Editing a minibinder against a Bacteroidales protein

The target is a formylmethanofuran dehydrogenase subunit E domain-containing protein from Bacteroidales.

Target sequence: MIFDTFPHNPELYNEDLRPIVASAIEKYGREEWMAAVLTTEIHGHLGIYAIIGVKMGIKALEYLKAEKGDVYIKSFAGLKPPVSCMNDGLQVSTGATLGHGMIEAFYTDNPIPEAVFSTADDSVRIKLDDLVWNIIKGKINAAIINSGHYPHYWDYVRKLAVRYWEEMDRNTIFEIIKNG

Starting binder: SRRERLEKLVEKAVELFEEDEEEFFKFVYSVDEEDPEIGDSLAAWGEAKKYGSMSVEELFELL

Structure prediction before any mutation:
Amino acid sequence: MIFDTFPHNPELYNEDLRPIVASAIEKYGREEWMAAVLTTEIHGHLGIYAIIGVKMGIKALEYLKAEKGDVYIKSFAGLKPPVSCMNDGLQVSTGATLGHGMIEAFYTDNPIPEAVFSTADDSVRIKLDDLVWNIIKGKINAAIINSGHYPHYWDYVRKLAVRYWEEMDRNTIFEIIKNG
Amino acid sequence: SRRERLEKLVEKAVELFEEDEEEFFKFVYSVDEEDPEIGDSLAAWGEAKKYGSMSVEELFELL
């Protein structure tokens, strides 16, 4: 790691993020915050599914009692946005990057926010809760229908992402499917 | 009252969904600007209706 201390001063962040820095760190910890910030910088914009990928990866490490770099990921999020944006969050939060050969994803016409996480001894399948996923799909559909004015679409998506980053708890938004 | 407002919102949302799904999602967008949590519940309900059903009673449970 390069940072002795990862930045937590709200003044170092964009105005819309400043109100959530302290609360998100208090609620979910510094590791999730760091992973979410780094994912967003790599991803190139603040994305809802990228943040979900961060939260899912950390949940997987906690469930498996694994450390970063210890898991292999099979992602069902596909290669087509917006759902495939989850793959960036999965990689950063777990250290299971494509460059390490520790994640696989494949093209599908039906991408889903779901992945299998494996260690040498155990595995877990995690998916986004159906109600939560329906919220996100419905909100995006609403934004698309109203987005004959493109700045409004991306502004709306960013507002949702900021809100959900703070509000979505990795201990409540996922279904854990045990199957070895 | 808040309950009376929710009942009117739900009545309008159900009517719009039955008449024109596109107008329903425009309504979700407008509600979301004032009350994002109500917007969440309406959005989830509309998506669930497309693939099966979530009852109006279940929508009230989200609200």

All structures and binding outcomes here come from computation, and none from experiment.

1. The first mutant combines D32M, E37N and M54F, and is predicted to bind far more weakly than the starting design. The binder's Asp32 forms a salt bridge with target Lys139 and a hydrogen bond with Tyr156, which methionine cannot reproduce. Binder Glu37 and Met54 only graze the target. Losing the aspartate is a plausible cause, but the mutant has no reliable modelled placement to check. The starting design remains the running best.

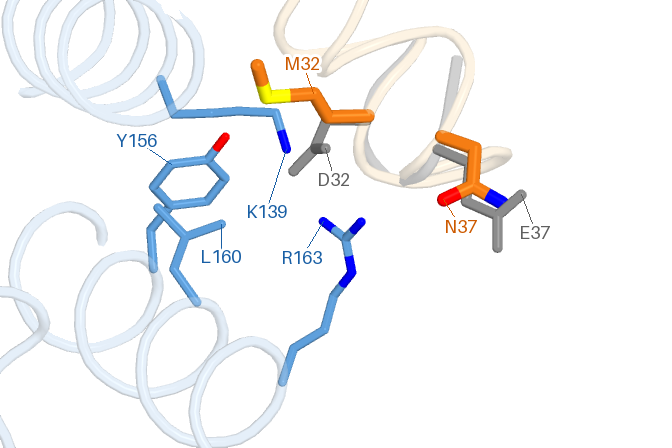
D32M and E37N laid onto the earlier pose, with old side chains gray, new ones orange, and target Lys139, Tyr156 and Arg163 blue. Dashes in these pictures mark polar contacts in a single prediction; some don't hold up in repeat predictions, and the text doesn't count them.

2. With D32E, D40E and K50R, computed binding goes down. The binder's Asp40 pairs with target Lys139 and Arg163 and hydrogen-bonds to Tyr164, while its Lys50 only brushes Asn141. Every charge is preserved, but each glutamate reaches one carbon further than aspartate. Geometry may therefore matter as well as charge, though the mutant's position is too uncertain to show it. These edits are dropped.

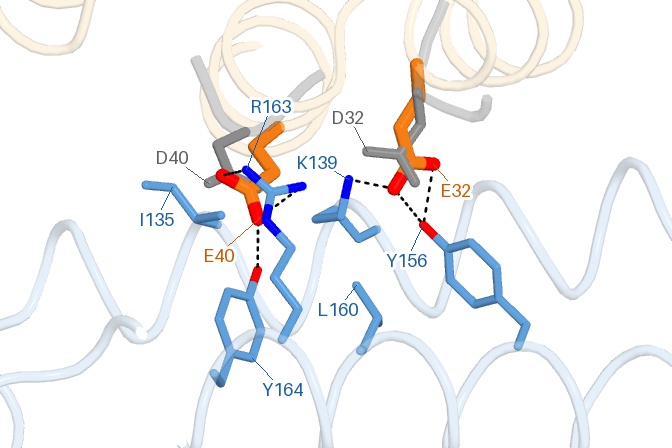
D40E and D32E beside target Ile135, Lys139, Tyr156, Arg163 and Tyr164.

3. E22D, F25Y and E37Q together give a predicted gain. In the binder's second helix, Asp22 still rests against target Ile145, and Tyr25 covers Gly138, Asn141, Ala142 and Ile145 as phenylalanine did. In the third helix, Gln37 hydrogen-bonds to target Glu167, a partner that the former glutamate would tend to repel. That may help, although no edit is tested alone. All three enter the running best.

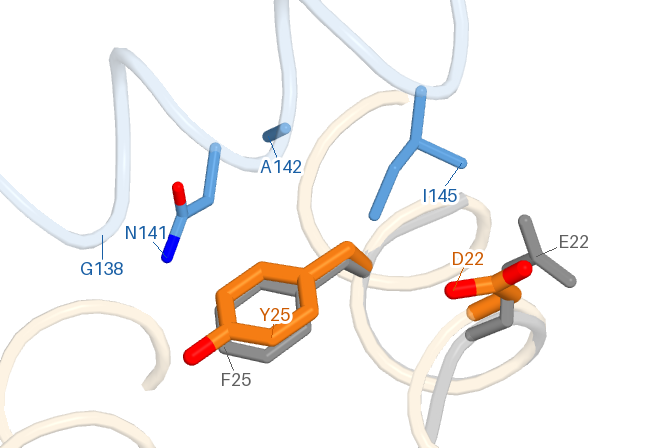
F25Y and E22D with target Gly138, Asn141, Ala142 and Ile145.

4. Y51Q raises predicted affinity over the running best. The tyrosine in the binder's third helix has no lasting contact with the target, whereas the glutamine hydrogen-bonds to target Asn134. A flexible amide can both donate and accept hydrogen bonds, making it a natural partner for asparagine. The gain belongs to this single edit, probably through the new bond, and Gln51 is carried forward.

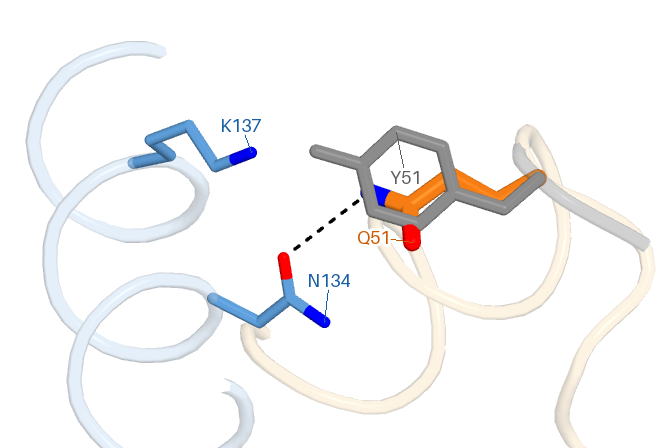
Y51Q near target Asn134 and Lys137.

5. The mutant carrying Y25W, K26Q and P36E underperforms badly in silico. Binder Trp25 covers the same patch as tyrosine but lacks its backbone hydrogen bond to target Asn146, and Gln26 loosens the lysine's contact with Ile145 and Asn146. Binder Glu36 gains a salt bridge to target Arg163, yet sits near the like-charged Glu167. The bond from binder Gln51 to Asn134 also disappears. A new salt bridge does not guarantee a better interface, and the running best stands.

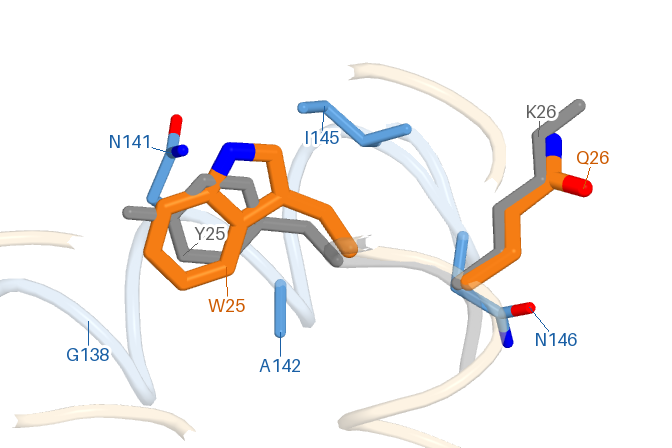
Y25W and K26Q with target Asn141, Ala142, Ile145 and Asn146.

6. A44W brings a large predicted loss. The binder's Ala44 sits snugly against target Asn134 and Ile135, while tryptophan contacts Leu131, Val132 and Ile135. Elsewhere, binder Gln51 loses its hydrogen bond and binder Leu62 leaves Leu131. The bulky ring seems to shift the binder, so that local hydrophobic contact comes at the expense of the wider fit. Alanine stays.

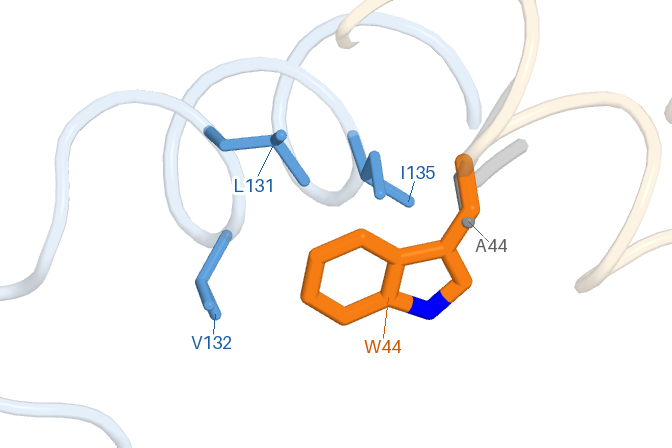
A44W with target Leu131, Val132 and Ile135, the old binder laid onto the new pose.

7. Predicted affinity is much lower with Y29V, A43E and E47D, which are discarded. Binder Tyr29 spans target Ala142, Ala143, Asn146 and Tyr156, a stretch that valine is probably too short to cover. Binder Ala43 lies against Gly138 and Lys139, where glutamate may not fit, and shortening Glu47 could withdraw it from Asn134, Lys137 and Gly138. With no dependable model of this complex, these remain possibilities.

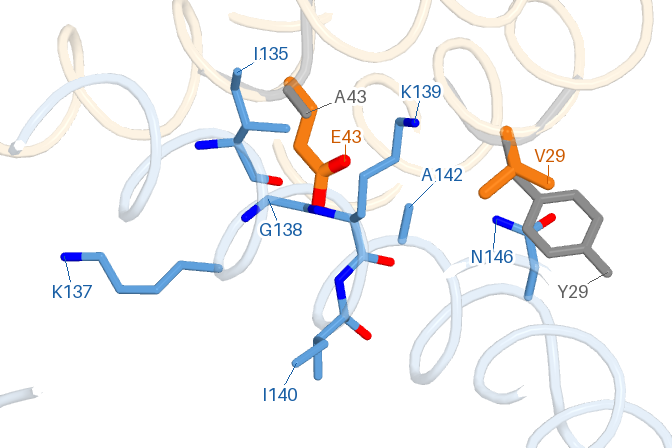
Y29V and A43E laid onto the earlier pose, near target Gly138, Lys139, Ala142 and Asn146.

8. Y25H, G39E and A43I send computed binding sharply down and leave the running best unchanged. Histidine offers a smaller, more polar ring than binder Tyr25. The other edits add bulk where binder Gly39 skims target Lys139 and Ala43 meets Gly138. Because glycine has no side chain, the target's backbone is exposed there and helices can approach closely. Isoleucine may obstruct that approach, although the mutant cannot be placed with confidence.

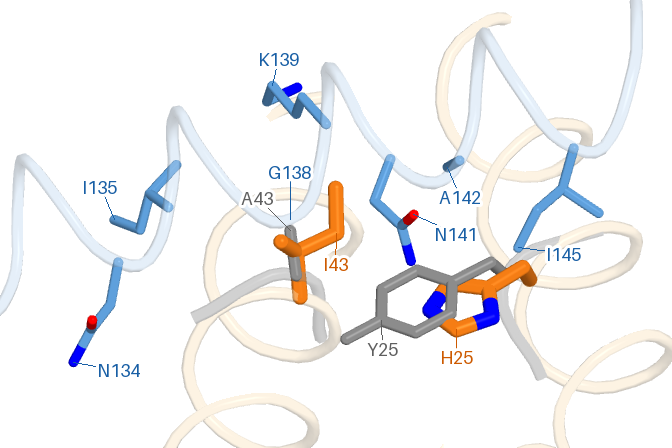
Y25H and A43I with target Gly138, Lys139, Asn141, Ala142 and Ile145.

9. The D40A mutant is predicted to bind more weakly. Alanine keeps the contact with target Ile135 but gives up the salt bridges to Lys139 and Arg163 and the hydrogen bond to Tyr164. Binder Asp32 also loses its bond to Tyr156. Neither relief from the negative charge of target Glu167 nor a new hydrogen bond from binder Glu47 to Asn141 makes up the difference. The carboxylate appears to anchor a polar network, and Asp40 is retained.

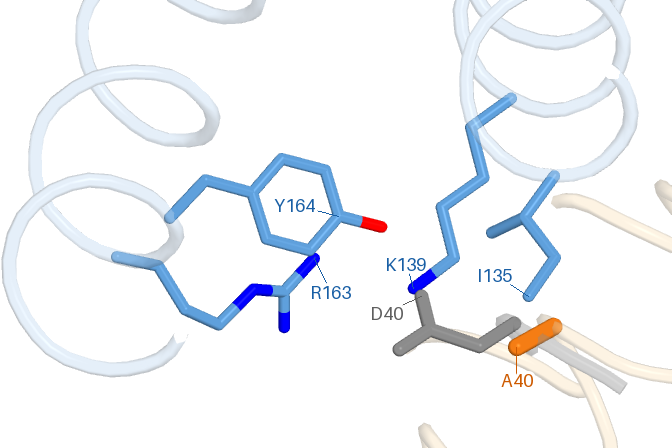
D40A facing target Ile135, Lys139, Arg163 and Tyr164.

10. A large predicted loss follows D22S, Q37R and A43Q, so none is kept. Binder Asp22 touches target Ile145, and Gln37 now lies only loosely near Arg163 and Glu167, where an arginine would meet both repulsion and attraction. Glutamine again enlarges binder position 43 opposite Gly138. Crowding there would fit the earlier mutants, but no trustworthy arrangement emerges to confirm it.

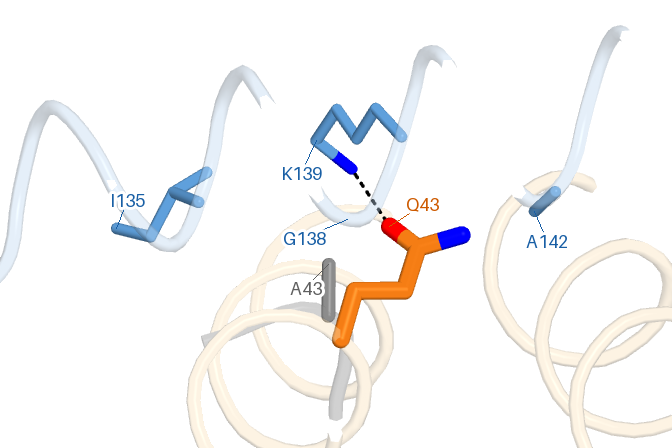
A43Q with target Ile135, Gly138, Lys139 and Ala142.

11. The mutant with Y29M, L42F and F60R outperforms the running best in silico. Binder Met29 reaches target Ala142, Ala143, Asn146 and Tyr156 just as tyrosine did, so this surface accepts a flexible nonpolar chain in place of a ring. Binder positions 42 and 60 make no persistent target contact before or after, while Glu47 gains a hydrogen bond to target Asn141. The contacts do not reveal which edit helps. All three are carried forward.

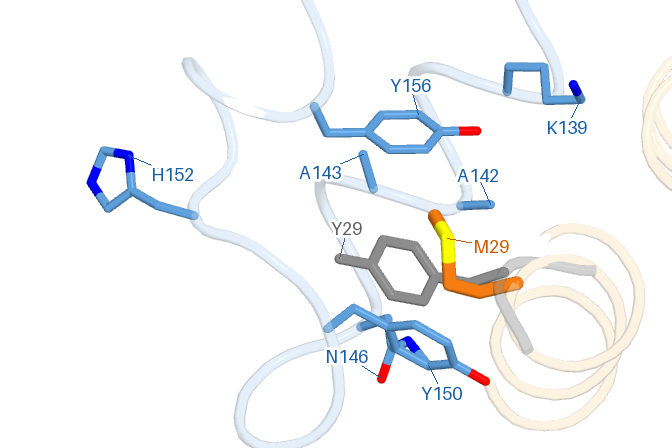
Y29M among target Ala142, Ala143, Asn146 and Tyr156.

12. Computed binding falls steeply with K26N, A44I and E47R. Binder Lys26 is by now only lightly engaged with target Ile145 and Asn146. Isoleucine enlarges position 44, where tryptophan was poorly tolerated, and arginine replaces binder Glu47 with a positive charge beside target Lys137. Crowding and repulsion are both plausible, but the binder's placement is unresolved. The running best holds.

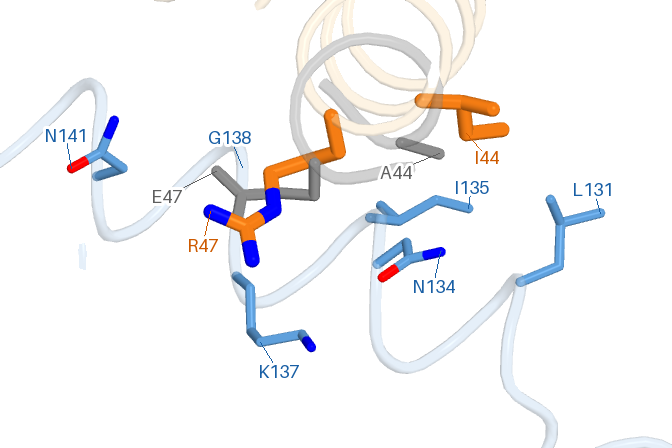
E47R and A44I with target Asn134, Ile135, Lys137 and Asn141.

13. Y25A, D32Q and Q37N make a mutant predicted to bind much more weakly, and it is set aside. Alanine removes the binder ring that covers target Gly138, Asn141, Ala142 and Ile145. Glutamine at binder position 32 can hydrogen-bond but has no charge to pair with Lys139, while Gln37 has only a faint contact with Arg163 to lose. Either of the first two edits could be responsible, and no reliable structure distinguishes them.

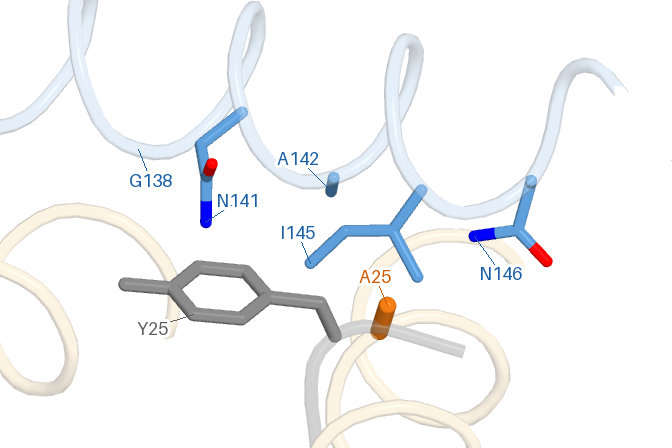
Y25A opposite target Gly138, Asn141, Ala142 and Ile145.

14. Combining D32S, E47M and A48V lowers predicted affinity greatly. Binder Ser32 hydrogen-bonds to target Lys139 but loses the salt bridge and the bond to Tyr156. Met47 keeps Lys137 and Gly138 while giving up Asn134 and Asn141. Binder Val48 presses closer to Asn134 and Val28 picks up Lys139, but Met29 loses Ala143. The added packing seems a poor exchange for the polar interactions, and the edits are dropped.

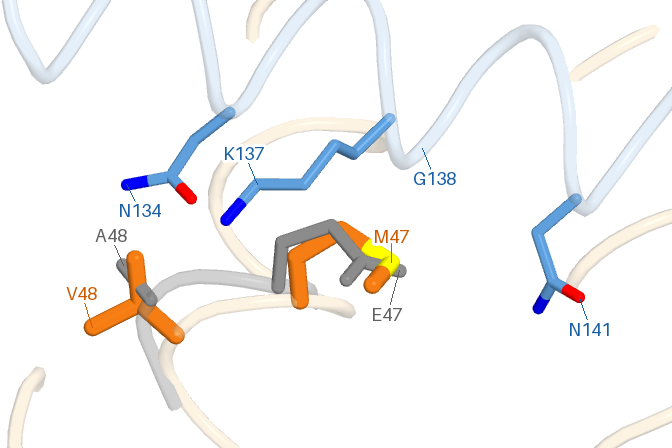
E47M and A48V with target Asn134, Lys137, Gly138 and Asn141.

15. D32E, G39L and E47A underperform the running best by a wide margin in silico and are not adopted. Glutamate lengthens the binder's partner for target Lys139, leucine adds bulk beside that lysine, and alanine removes Glu47's means of bonding to Asn141. Both mutants containing D32E fare poorly, but each carries other edits and neither yields a credible complex, so its own cost is unknown.

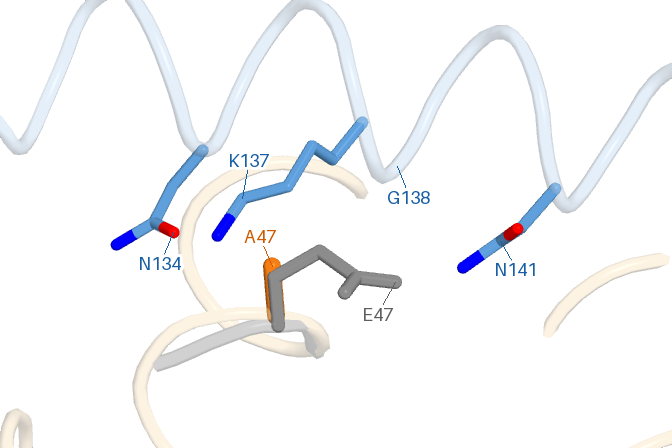
E47A laid onto the earlier pose, near target Asn134, Lys137, Gly138 and Asn141.

16. For D32F, E33Q and A44H, the result is a large predicted loss. Phenylalanine cannot supply binder Asp32's polar bonds to target Lys139 and Tyr156, and histidine puts a ring into Ala44's narrow space against Asn134 and Ile135. Binder Glu33 has no regular target partner, making it the least likely cause, though the mutant's placement is doubtful. The running best is unchanged.

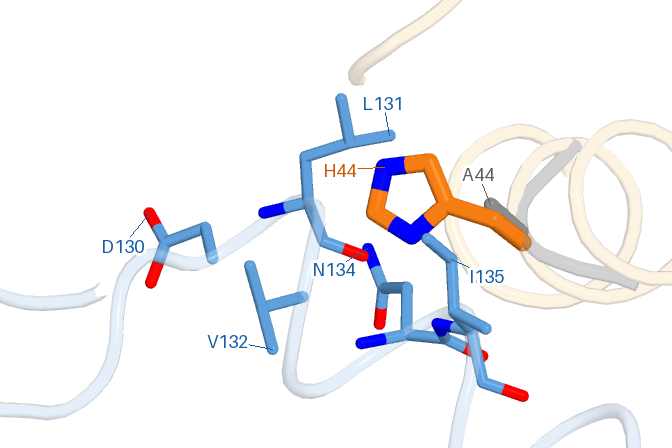
A44H laid onto the earlier pose, near target Leu131, Asn134 and Ile135.

17. E15K leaves computed binding about the same. The position lies in the binder's first helix, and neither glutamate nor lysine makes sustained contact with the target. Even a charge reversal can matter little away from the interface. The running best keeps Glu15.

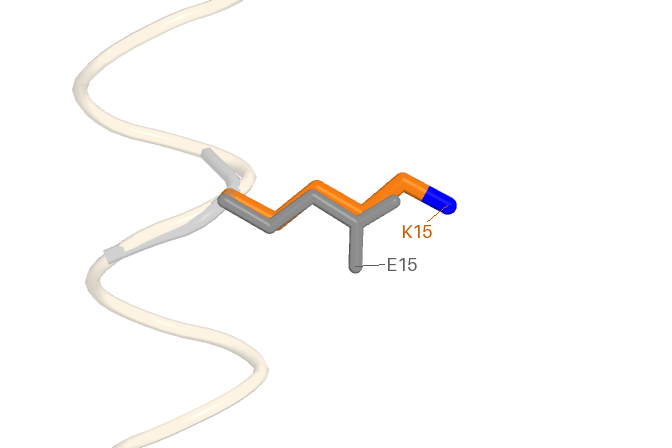
E15K, with no target residue close enough to be drawn.

18. With D22G, A43V and E47M, predicted affinity is far lower. Binder Gly22 retains only a trace of contact with target Ile145, and Met47 lacks the hydrogen bond to Asn141. Val43 adds contact with Ile135, but binder Tyr25 loses Gly138, Val28 loses Ala142 and Ala44 loses Asn134. This pattern suggests that valine props the helices apart, although its effect is not isolated. The edits are dropped.

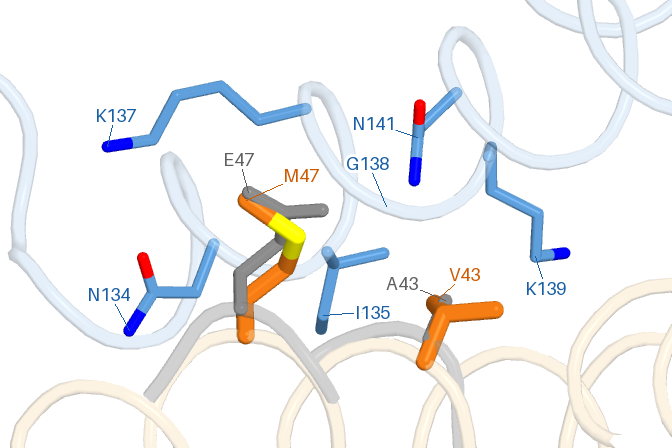
E47M and A43V with target Ile135, Lys137, Gly138, Lys139 and Asn141.

The overall best is mutant 11, which carries E22D, F25Y, Y29M, E37Q, L42F, Y51Q and F60R. It is predicted to bind far more tightly than the starting design, and its interface is modelled with confidence.

Final binder: SRRERLEKLVEKAVELFEEDEDEFYKFVMSVDEEDPQIGDSFAAWGEAKKQGSMSVEELRELL

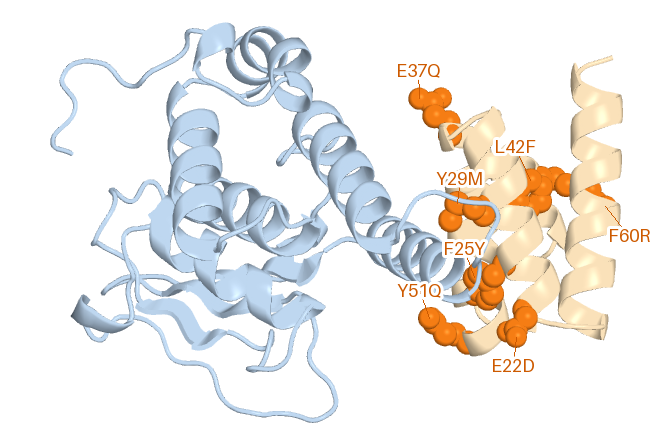
The final complex, with the target pale blue, the binder pale orange and side chains that differ from the start as orange spheres.

The predictions favor a binder whose second and third helices fit closely against the target helix bearing Asn134 to Ile145. Aspartates at binder positions 32 and 40 share target Lys139, with Asp32 also bonding to Tyr156 and Asp40 to Arg163 and Tyr164. Glu47 and Gln51 supply hydrogen bonds to target Asn141 and Asn134. Of these positions, only 40 and 51 are tested by single edits.

The patch around target Ala142 and Ile145 suits a ring such as tyrosine at binder position 25 and a long, largely nonpolar side chain such as methionine at 29. Binder Asp22, Val28 and Leu62 add contacts with Ile145, Ala142 and Leu131, respectively. Where the helices come closest, around target Ile135 and Gly138, the predictions favor alanine at binder positions 43 and 44.

Avoid enlarging those alanines, lengthening or neutralizing the aspartates at 32 and 40, or replacing Glu47. Every mutant that does so shows a predicted loss, though most carry several edits. A new contact is worth judging by what it displaces across the rest of the interface.